Mutating a minibinder against ribonuclease HI

The target is ribonuclease HI from Bacillaceae: MLEIYIDGASAGNPGPAGAGIYMKRGSAMWKESWPLPGMSNHEAEFHACLKALKRAEEEGFRIVSLRSDAKVLVEAVEKRHTKNKQFRPLLEEILHVMDTSFDHVFIKWISSSRNGEADRLAKTAVQQSQKEYKH

The starting binder has 88 residues: QRLSEPEVARAVVELLRRRDPELAERIRRIGGLDLDEVVRRAVRRNAAVRREARAALRDPASFERLKEMLLIAADNFDGGEFRSVKRR

Backbone model:
Amino acid sequence: MLEIYIDGASAGNPGPAGAGIYMKRGSAMWKESWPLPGMSNHEAEFHACLKALKRAEEEGFRIVSLRSDAKVLVEAVEKRHTKNKQFRPLLEEILHVMDTSFDHVFIKWISSSRNGEADRLAKTAVQQSQKEYKH
Amino acid sequence: QRLSEPEVARAVVELLRRRDPELAERIRRIGGLDLDEVVRRAVRRNAAVRREARAALRDPASFERLKEMLLIAADNFDGGEFRSVKRR
């Protein structure tokens, strides 16, 4: 079972942003920090989800279990719909990747206390973005 | 005629115990539930699991996918919901 923990973070609204991705299967682990362009925290959550799915696809996984502490993301993915026009293009990309590249995708909400490694990775990515953002 | 959901679940449990006798212990370690219960709940609650379960009776690739989905199901039942978000 591939478990995927995701977190998006931003130092502002909008501001320097980052995605944290922690994937694990048995003893194998992938820990990634992805600096993102300036955006809101919610936008960063959707970008983290999309990047995680693409990374899982690259590693050859076809059945994945996503975990997020962002209810806005989890509800949008579960319902395959969002009223927010800013998230809609991102959601459409996420759904397209899920539908074309995977056999099955599952998602559940988890408390932020259970998402610590993804949070740490996202904050690392924000720090990198803060350096780039000022230049 | 197609098997009912309970009949599919029973057939799948029997197949899983025969072909992967250690799966029940793995599922118990993940979520504290017996294999029978996880299969019954997953088949009842998730259309993708039902589809793979029916196919697994005749198709080895479907059988392997079903095992992965049941491990995920065992992990997800501690939160009360088990949902696949992929359309078909």

The site centres on target strands carrying Ile63 to Arg67 and His104 to Trp109. The binder meets it mainly through helix 5 and the loop that follows. All structures here are modelled, so every effect on binding is a prediction, not a measurement. Mutations are always in the binder, and each mutant is compared with the parent sequence, the best design so far.

1. What follows from changing Gly80 to Asn and Arg87 to Ala in the terminal loop? Predicted affinity falls. Position 80 makes no steady contact either way. Ala87 keeps a backbone hydrogen bond to target Asp99 but sheds both packing and a like-charge pairing with target Arg80. Binder Glu68 also loses its hydrogen bond to target Met1. Neither mutation can be singled out.

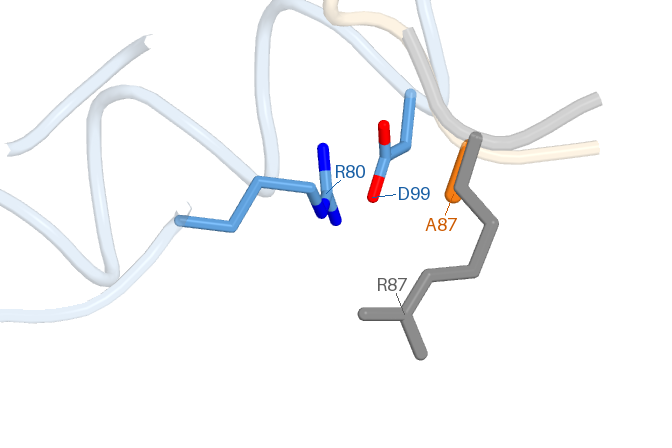
Arg87 to Ala beside target Arg80 and Asp99, with the old side chain gray, the new one orange and target residues blue. Each close-up shows one of several predicted models, with close polar atoms joined by dashes; the discussion ignores those that don't recur across predictions.

2. What if Gly80 to Asn accompanies Glu52 to Gln in helix 4? The mutant is predicted to bind far worse. Glu52 rests against target His104 and hydrogen-bonds to it, but the mutant cannot be placed reliably, so whether glutamine could do likewise is unknown.

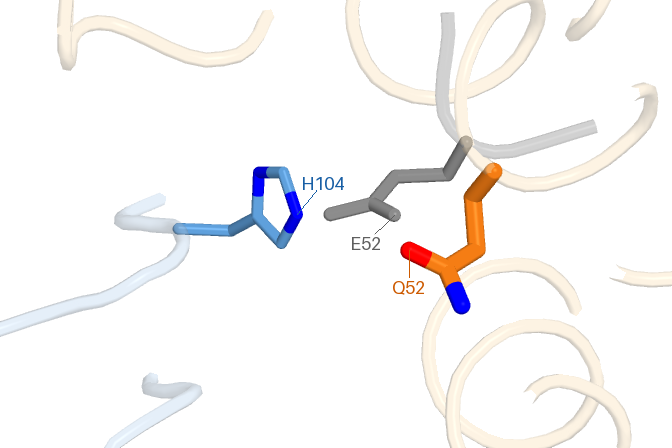
Glu52 to Gln beside target His104.

3. How does Gly80 to Asn fare alone? Predicted affinity falls sharply, and the binding mode becomes uncertain. Gly80 has no steady contact to explain this. Since this mutation is damaging enough by itself here, the previous loss cannot be pinned on Gln52.

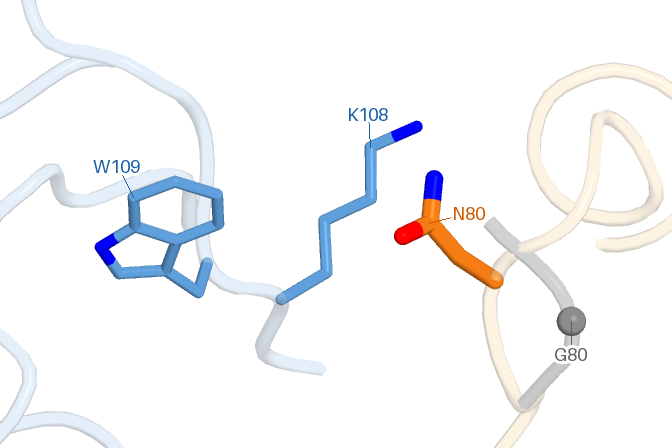
Gly80 to Asn near target Lys108 and Trp109.

4. What does Glu37 to Arg do in helix 3? The mutant is far inferior by the score and has no dependable placement. Glu37 has no lasting target contact, so the charge reversal may act indirectly, through the binder's fold.

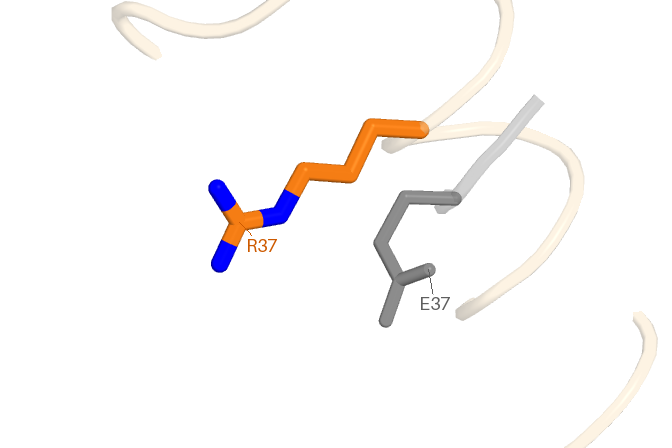
Glu37 to Arg, with no target residue close enough to draw.

5. What about Asp75 to Ile with Lys86 to Phe, both in the loop? Predicted affinity falls steeply, leaving no trustworthy model of the complex. Asp75 normally forms salt bridges with target Arg67 and Lys108, while Lys86 hydrogen-bonds to the backbone of target Asp99 and Phe102. Hydrophobic side chains can do neither job, so either mutation could be responsible.

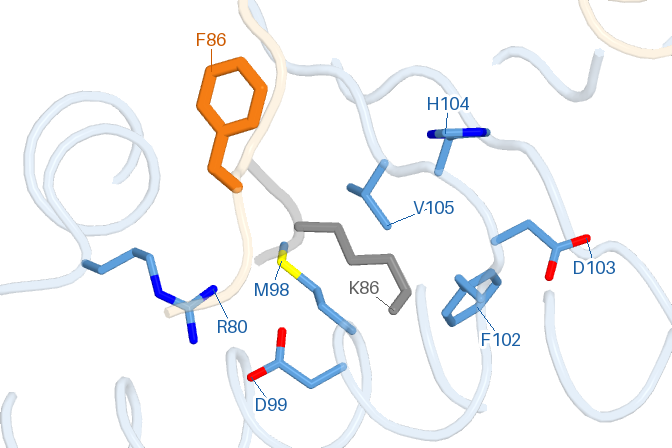
Lys86 to Phe among target residues including Asp99, Phe102 and Asp103.

6. What does Ala73 to Leu do in helix 5? Predicted affinity rises sharply, and this becomes the parent sequence. Alanine makes no steady contact, whereas leucine reaches target Phe106, plausibly burying more of its hydrophobic ring. Binder Asp78 also gains a salt bridge with target Arg114, and binder Phe82 settles against target Ser65 and Arg67.

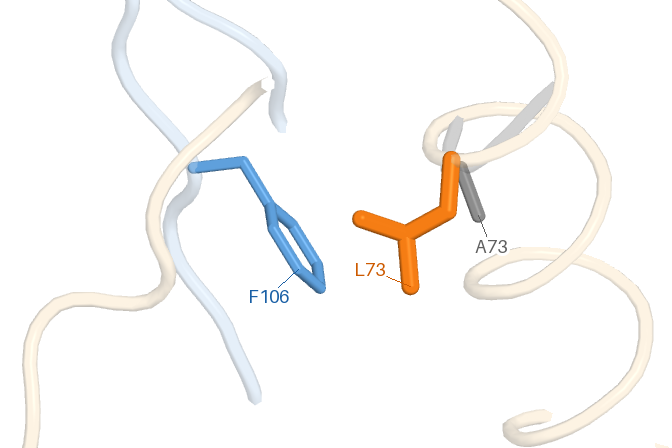
Ala73 to Leu beside target Phe106.

7. How does the loop respond to Phe82 to Asp with Arg83 to Val? The mutant is predicted to bind far worse and cannot be positioned with confidence. Phe82 lies across target Ser65, Arg67 and Phe106 to Lys108, while Arg83 touches target Glu78 and pairs backbones with target Ile107. Losing the ring is a plausible cause, though the mutations are not separated.

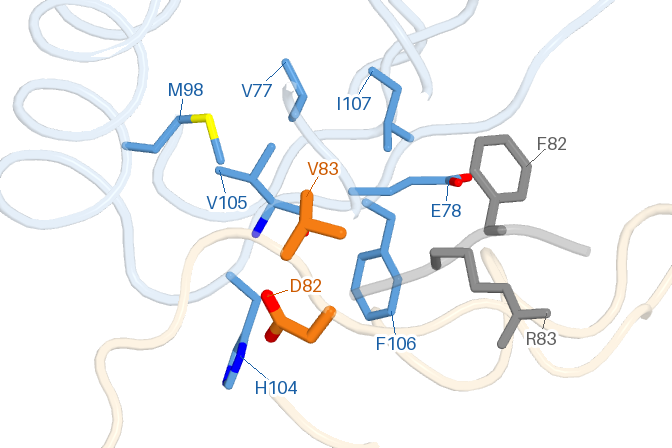
Phe82 to Asp and Arg83 to Val, laid onto the parent's pose near target Glu78, Phe106 and Ile107.

8. What comes of Leu35 to Pro in helix 3? It is far inferior by the score, with no reliable bound arrangement. Leu35 makes no steady target contact, but proline lacks the amide hydrogen a helix uses and probably disturbs the fold.

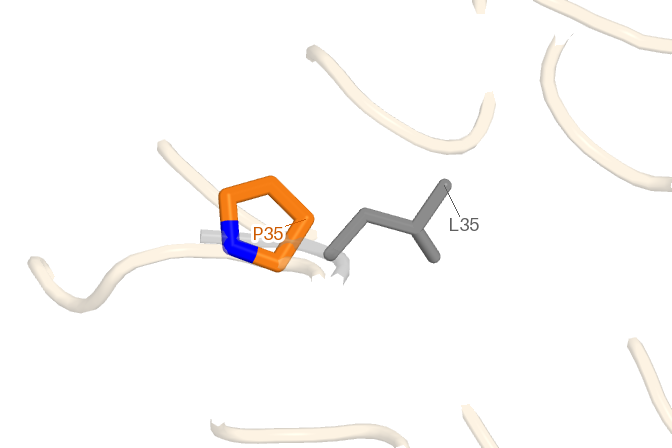
Leu35 to Pro, with no target residue near enough to show.

9. Does Phe82 to Trp alter the outcome? Predicted affinity is about the same, so phenylalanine stays. The larger ring keeps the same partners and adds target Leu66, while binder Glu68 loses its packing against target Met1. The site appears to accept either aromatic residue.

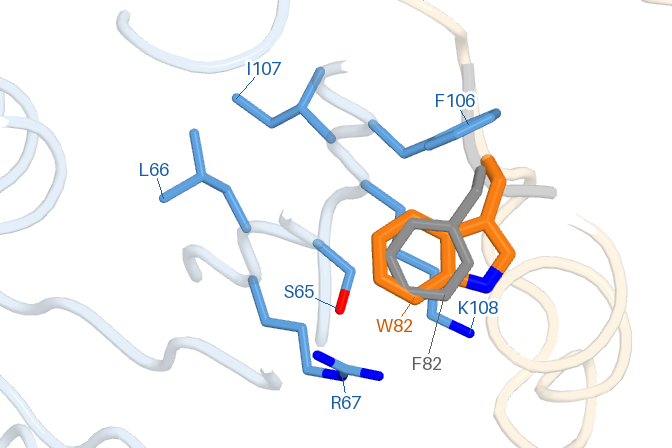
Phe82 to Trp near target Ser65 to Arg67 and Phe106 to Lys108.

10. What about Phe77 to Asp in the loop? The mutant is predicted to bind better and becomes the parent sequence. Phe77 leans on target Arg114 and hydrogen-bonds through its backbone to target Lys108. Aspartate instead forms salt bridges with both, suggesting that this basic patch prefers an acid.

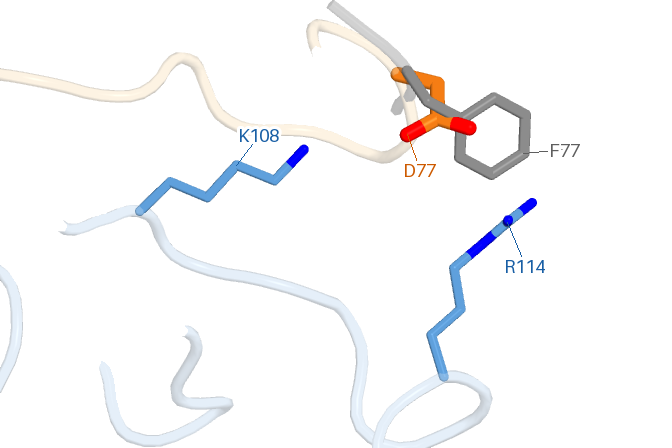
Phe77 to Asp beside target Lys108 and Arg114.

11. How does Phe82 to Trp fare in this new parent? The two are roughly level by the score, and the mutation is not kept. Tryptophan touches the same target residues as phenylalanine, and a new contact between binder Met69 and target Ile63 brings no evident benefit.

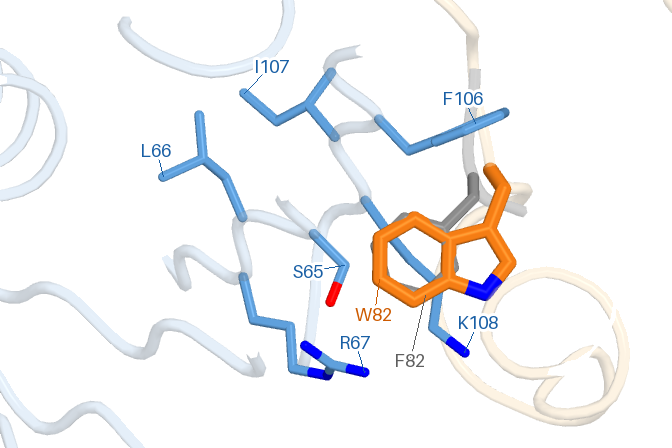
Phe82 to Trp among target residues including Ser65, Arg67 and Phe106.

12. And Phe82 to Glu? Predicted affinity falls a long way. Glutamate hydrogen-bonds to target Ser65, forms a salt bridge with target Arg67 and still touches target Phe106 and Lys108, but loses the ring's other packing. The polar bonds apparently cannot repay that loss and the cost of stripping water from a charge.

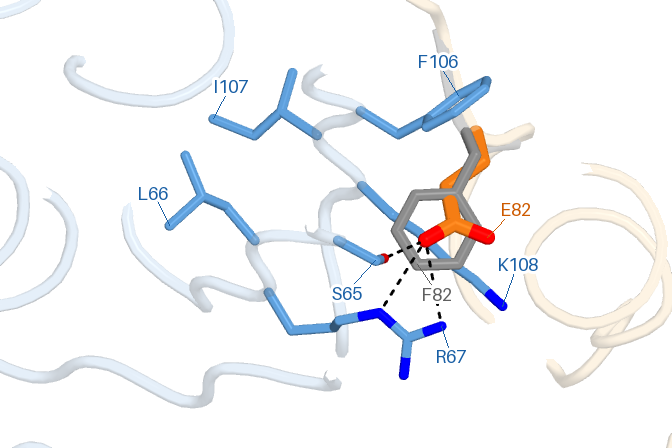
Phe82 to Glu near target Ser65, Arg67, Phe106 and Lys108.

13. What follows from Asp75 to Gly with Val85 to Ile in the loop? The mutant is inferior by the score. Glycine gives up the salt bridges to target Arg67 and Lys108, only grazing the latter. Isoleucine keeps valine's packing but loses a backbone hydrogen bond to target Arg80, and binder Lys86 rearranges its contacts. The missing bridges are a likely cause, though neither mutation is isolated.

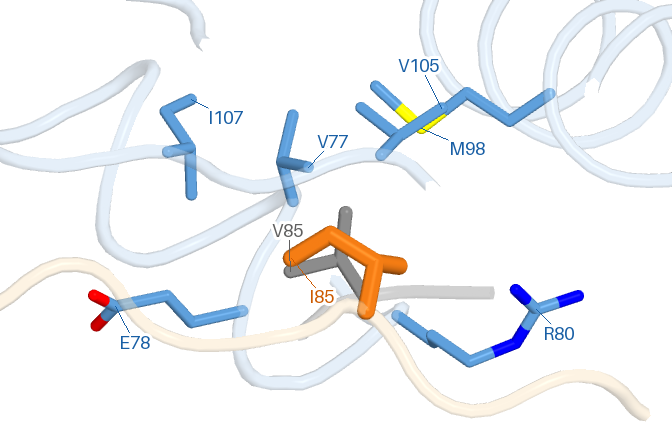
Val85 to Ile among target Val77, Glu78, Arg80, Met98, Val105 and Ile107.

14. What does Ile72 to Glu do in helix 5? The mutant is predicted to bind far worse, and its placement is uncertain. Isoleucine sits against target Met1, Ser65 and Phe106, a largely nonpolar surface that probably suits a carboxylate poorly.

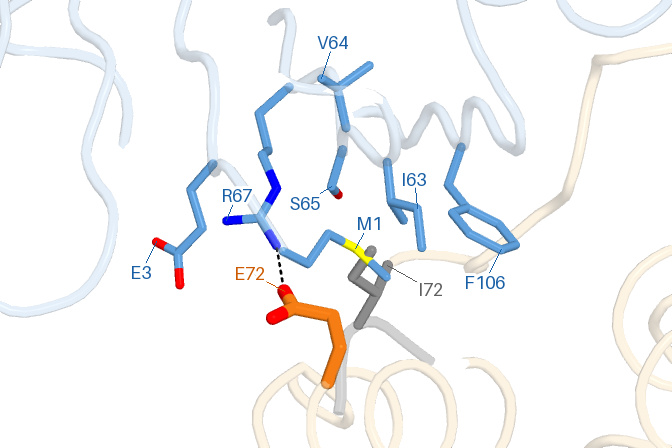
Ile72 to Glu near target residues including Met1, Glu3, Ser65 and Phe106.

15. How does Val85 to Lys fare? Predicted affinity falls sharply. Valine nestles among target Val77, Glu78, Met98, Val105 and Ile107 and pairs backbones with that Val105. Lysine touches only target Met98 and Asp99, and binder Arg83 loses its backbone pairing with target Ile107. A long, charged side chain seems to dislodge the loop from this mostly hydrophobic pocket.

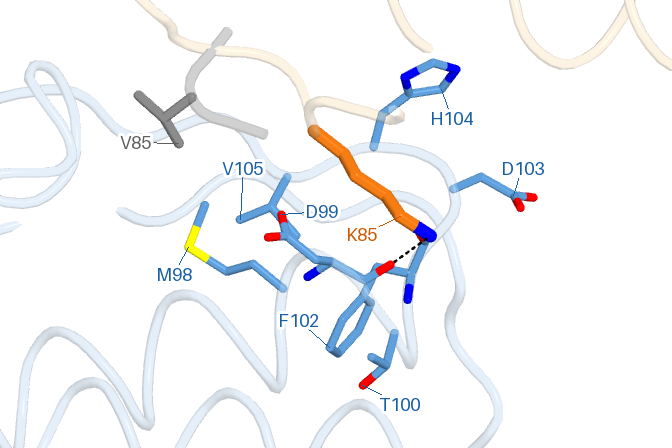
Val85 to Lys, with the old binder laid onto the new pose near target Met98, Asp99 and Val105.

16. What do Gly80 to Asn and Arg87 to Ala do in the present parent? The mutant is superior by the score and becomes the parent sequence. Gly80 only brushes target Lys108 and Trp109, whereas asparagine rests against that tryptophan. Ala87 removes a positive charge near target Arg80 and keeps the backbone bond to target Asp99. Either may help. The same pair lowers predicted affinity in mutant 1, so Leu73 and Asp77 may have changed how the binder's loop sits.

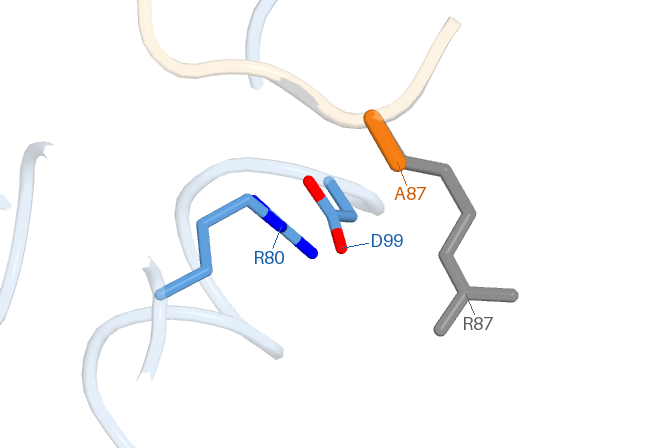
Arg87 to Ala beside target Arg80 and Asp99.

17. What comes of Asp75 to Trp? The mutant is predicted to bind worse. Tryptophan trades the salt bridges with target Arg67 and Lys108 for contact with target Met1. Binder Asp77 regains bridges to target Lys108 and Arg114, absent in the current parent, but these apparently do not compensate.

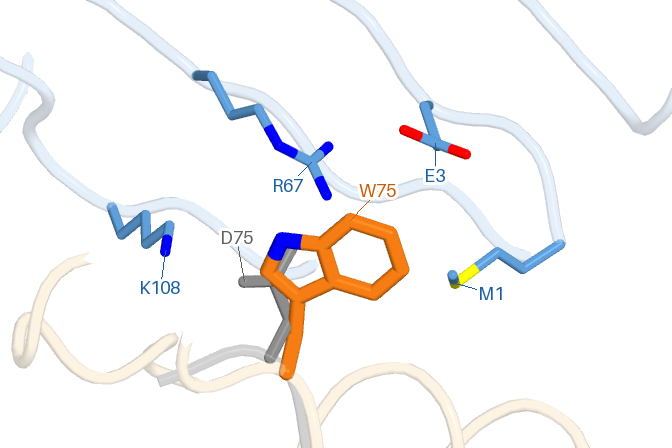
Asp75 to Trp near target Met1, Glu3, Arg67 and Lys108.

18. What about Met69 to Phe in helix 5? Predicted affinity falls steeply. The ring keeps methionine's contacts with target His104 and Phe106 and adds target Met1 and Ile63. However, binder Glu68 loses target Ile63 and its salt bridge with target Arg25, and binder Arg65 leaves target Asp103. Despite some contacts gained elsewhere, the rigid ring may crowd its neighbours out of place.

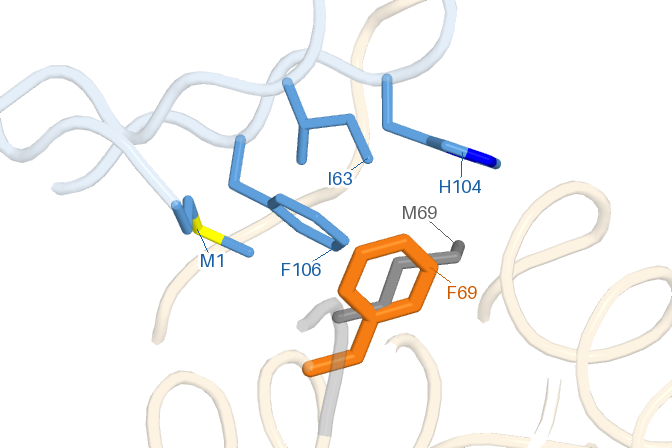
Met69 to Phe among target Met1, Ile63, His104 and Phe106.

The best design overall is mutant 16, which carries Ala73 to Leu, Phe77 to Asp, Gly80 to Asn and Arg87 to Ala. Its interface is confidently modelled, and it is predicted to bind far better than the start.

Its sequence is: QRLSEPEVARAVVELLRRRDPELAERIRRIGGLDLDEVVRRAVRRNAAVRREARAALRDPASFERLKEMLLILADNDDGNEFRSVKAR

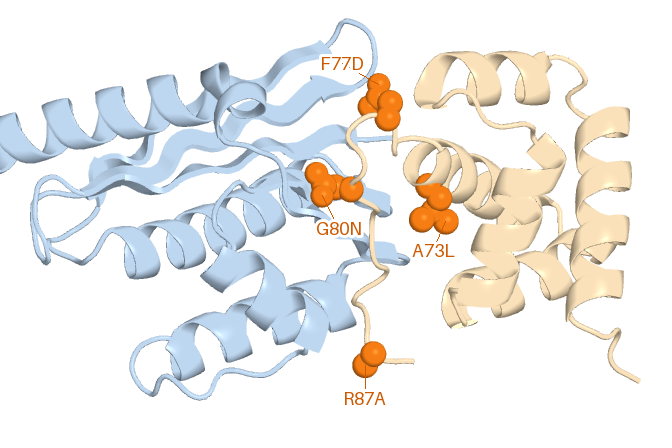
The final complex, with the target pale blue, the binder pale orange and side chains that differ from the start as orange spheres.

The predictions favor a binder that covers target Phe106 with nonaromatic hydrophobic side chains, Met69, Ile72 and Leu73, and an aromatic one, Phe or Trp, at 82. They also favor Val85 in the neighbouring pocket, with the binder's loop pairing backbones with target Val105 and Ile107.

Around target Arg67, Lys108 and Arg114, they favor acids: binder Asp75 and Asp78 make the final salt bridges, and Asp is preferred to Phe at 77. Binder Asn80 with Ala87 helps only in the later background. They disfavor charge at binder positions 72, 82 and 85, phenylalanine at 69, removal of Asp75, and, away from the interface, proline at 35 or arginine at 37.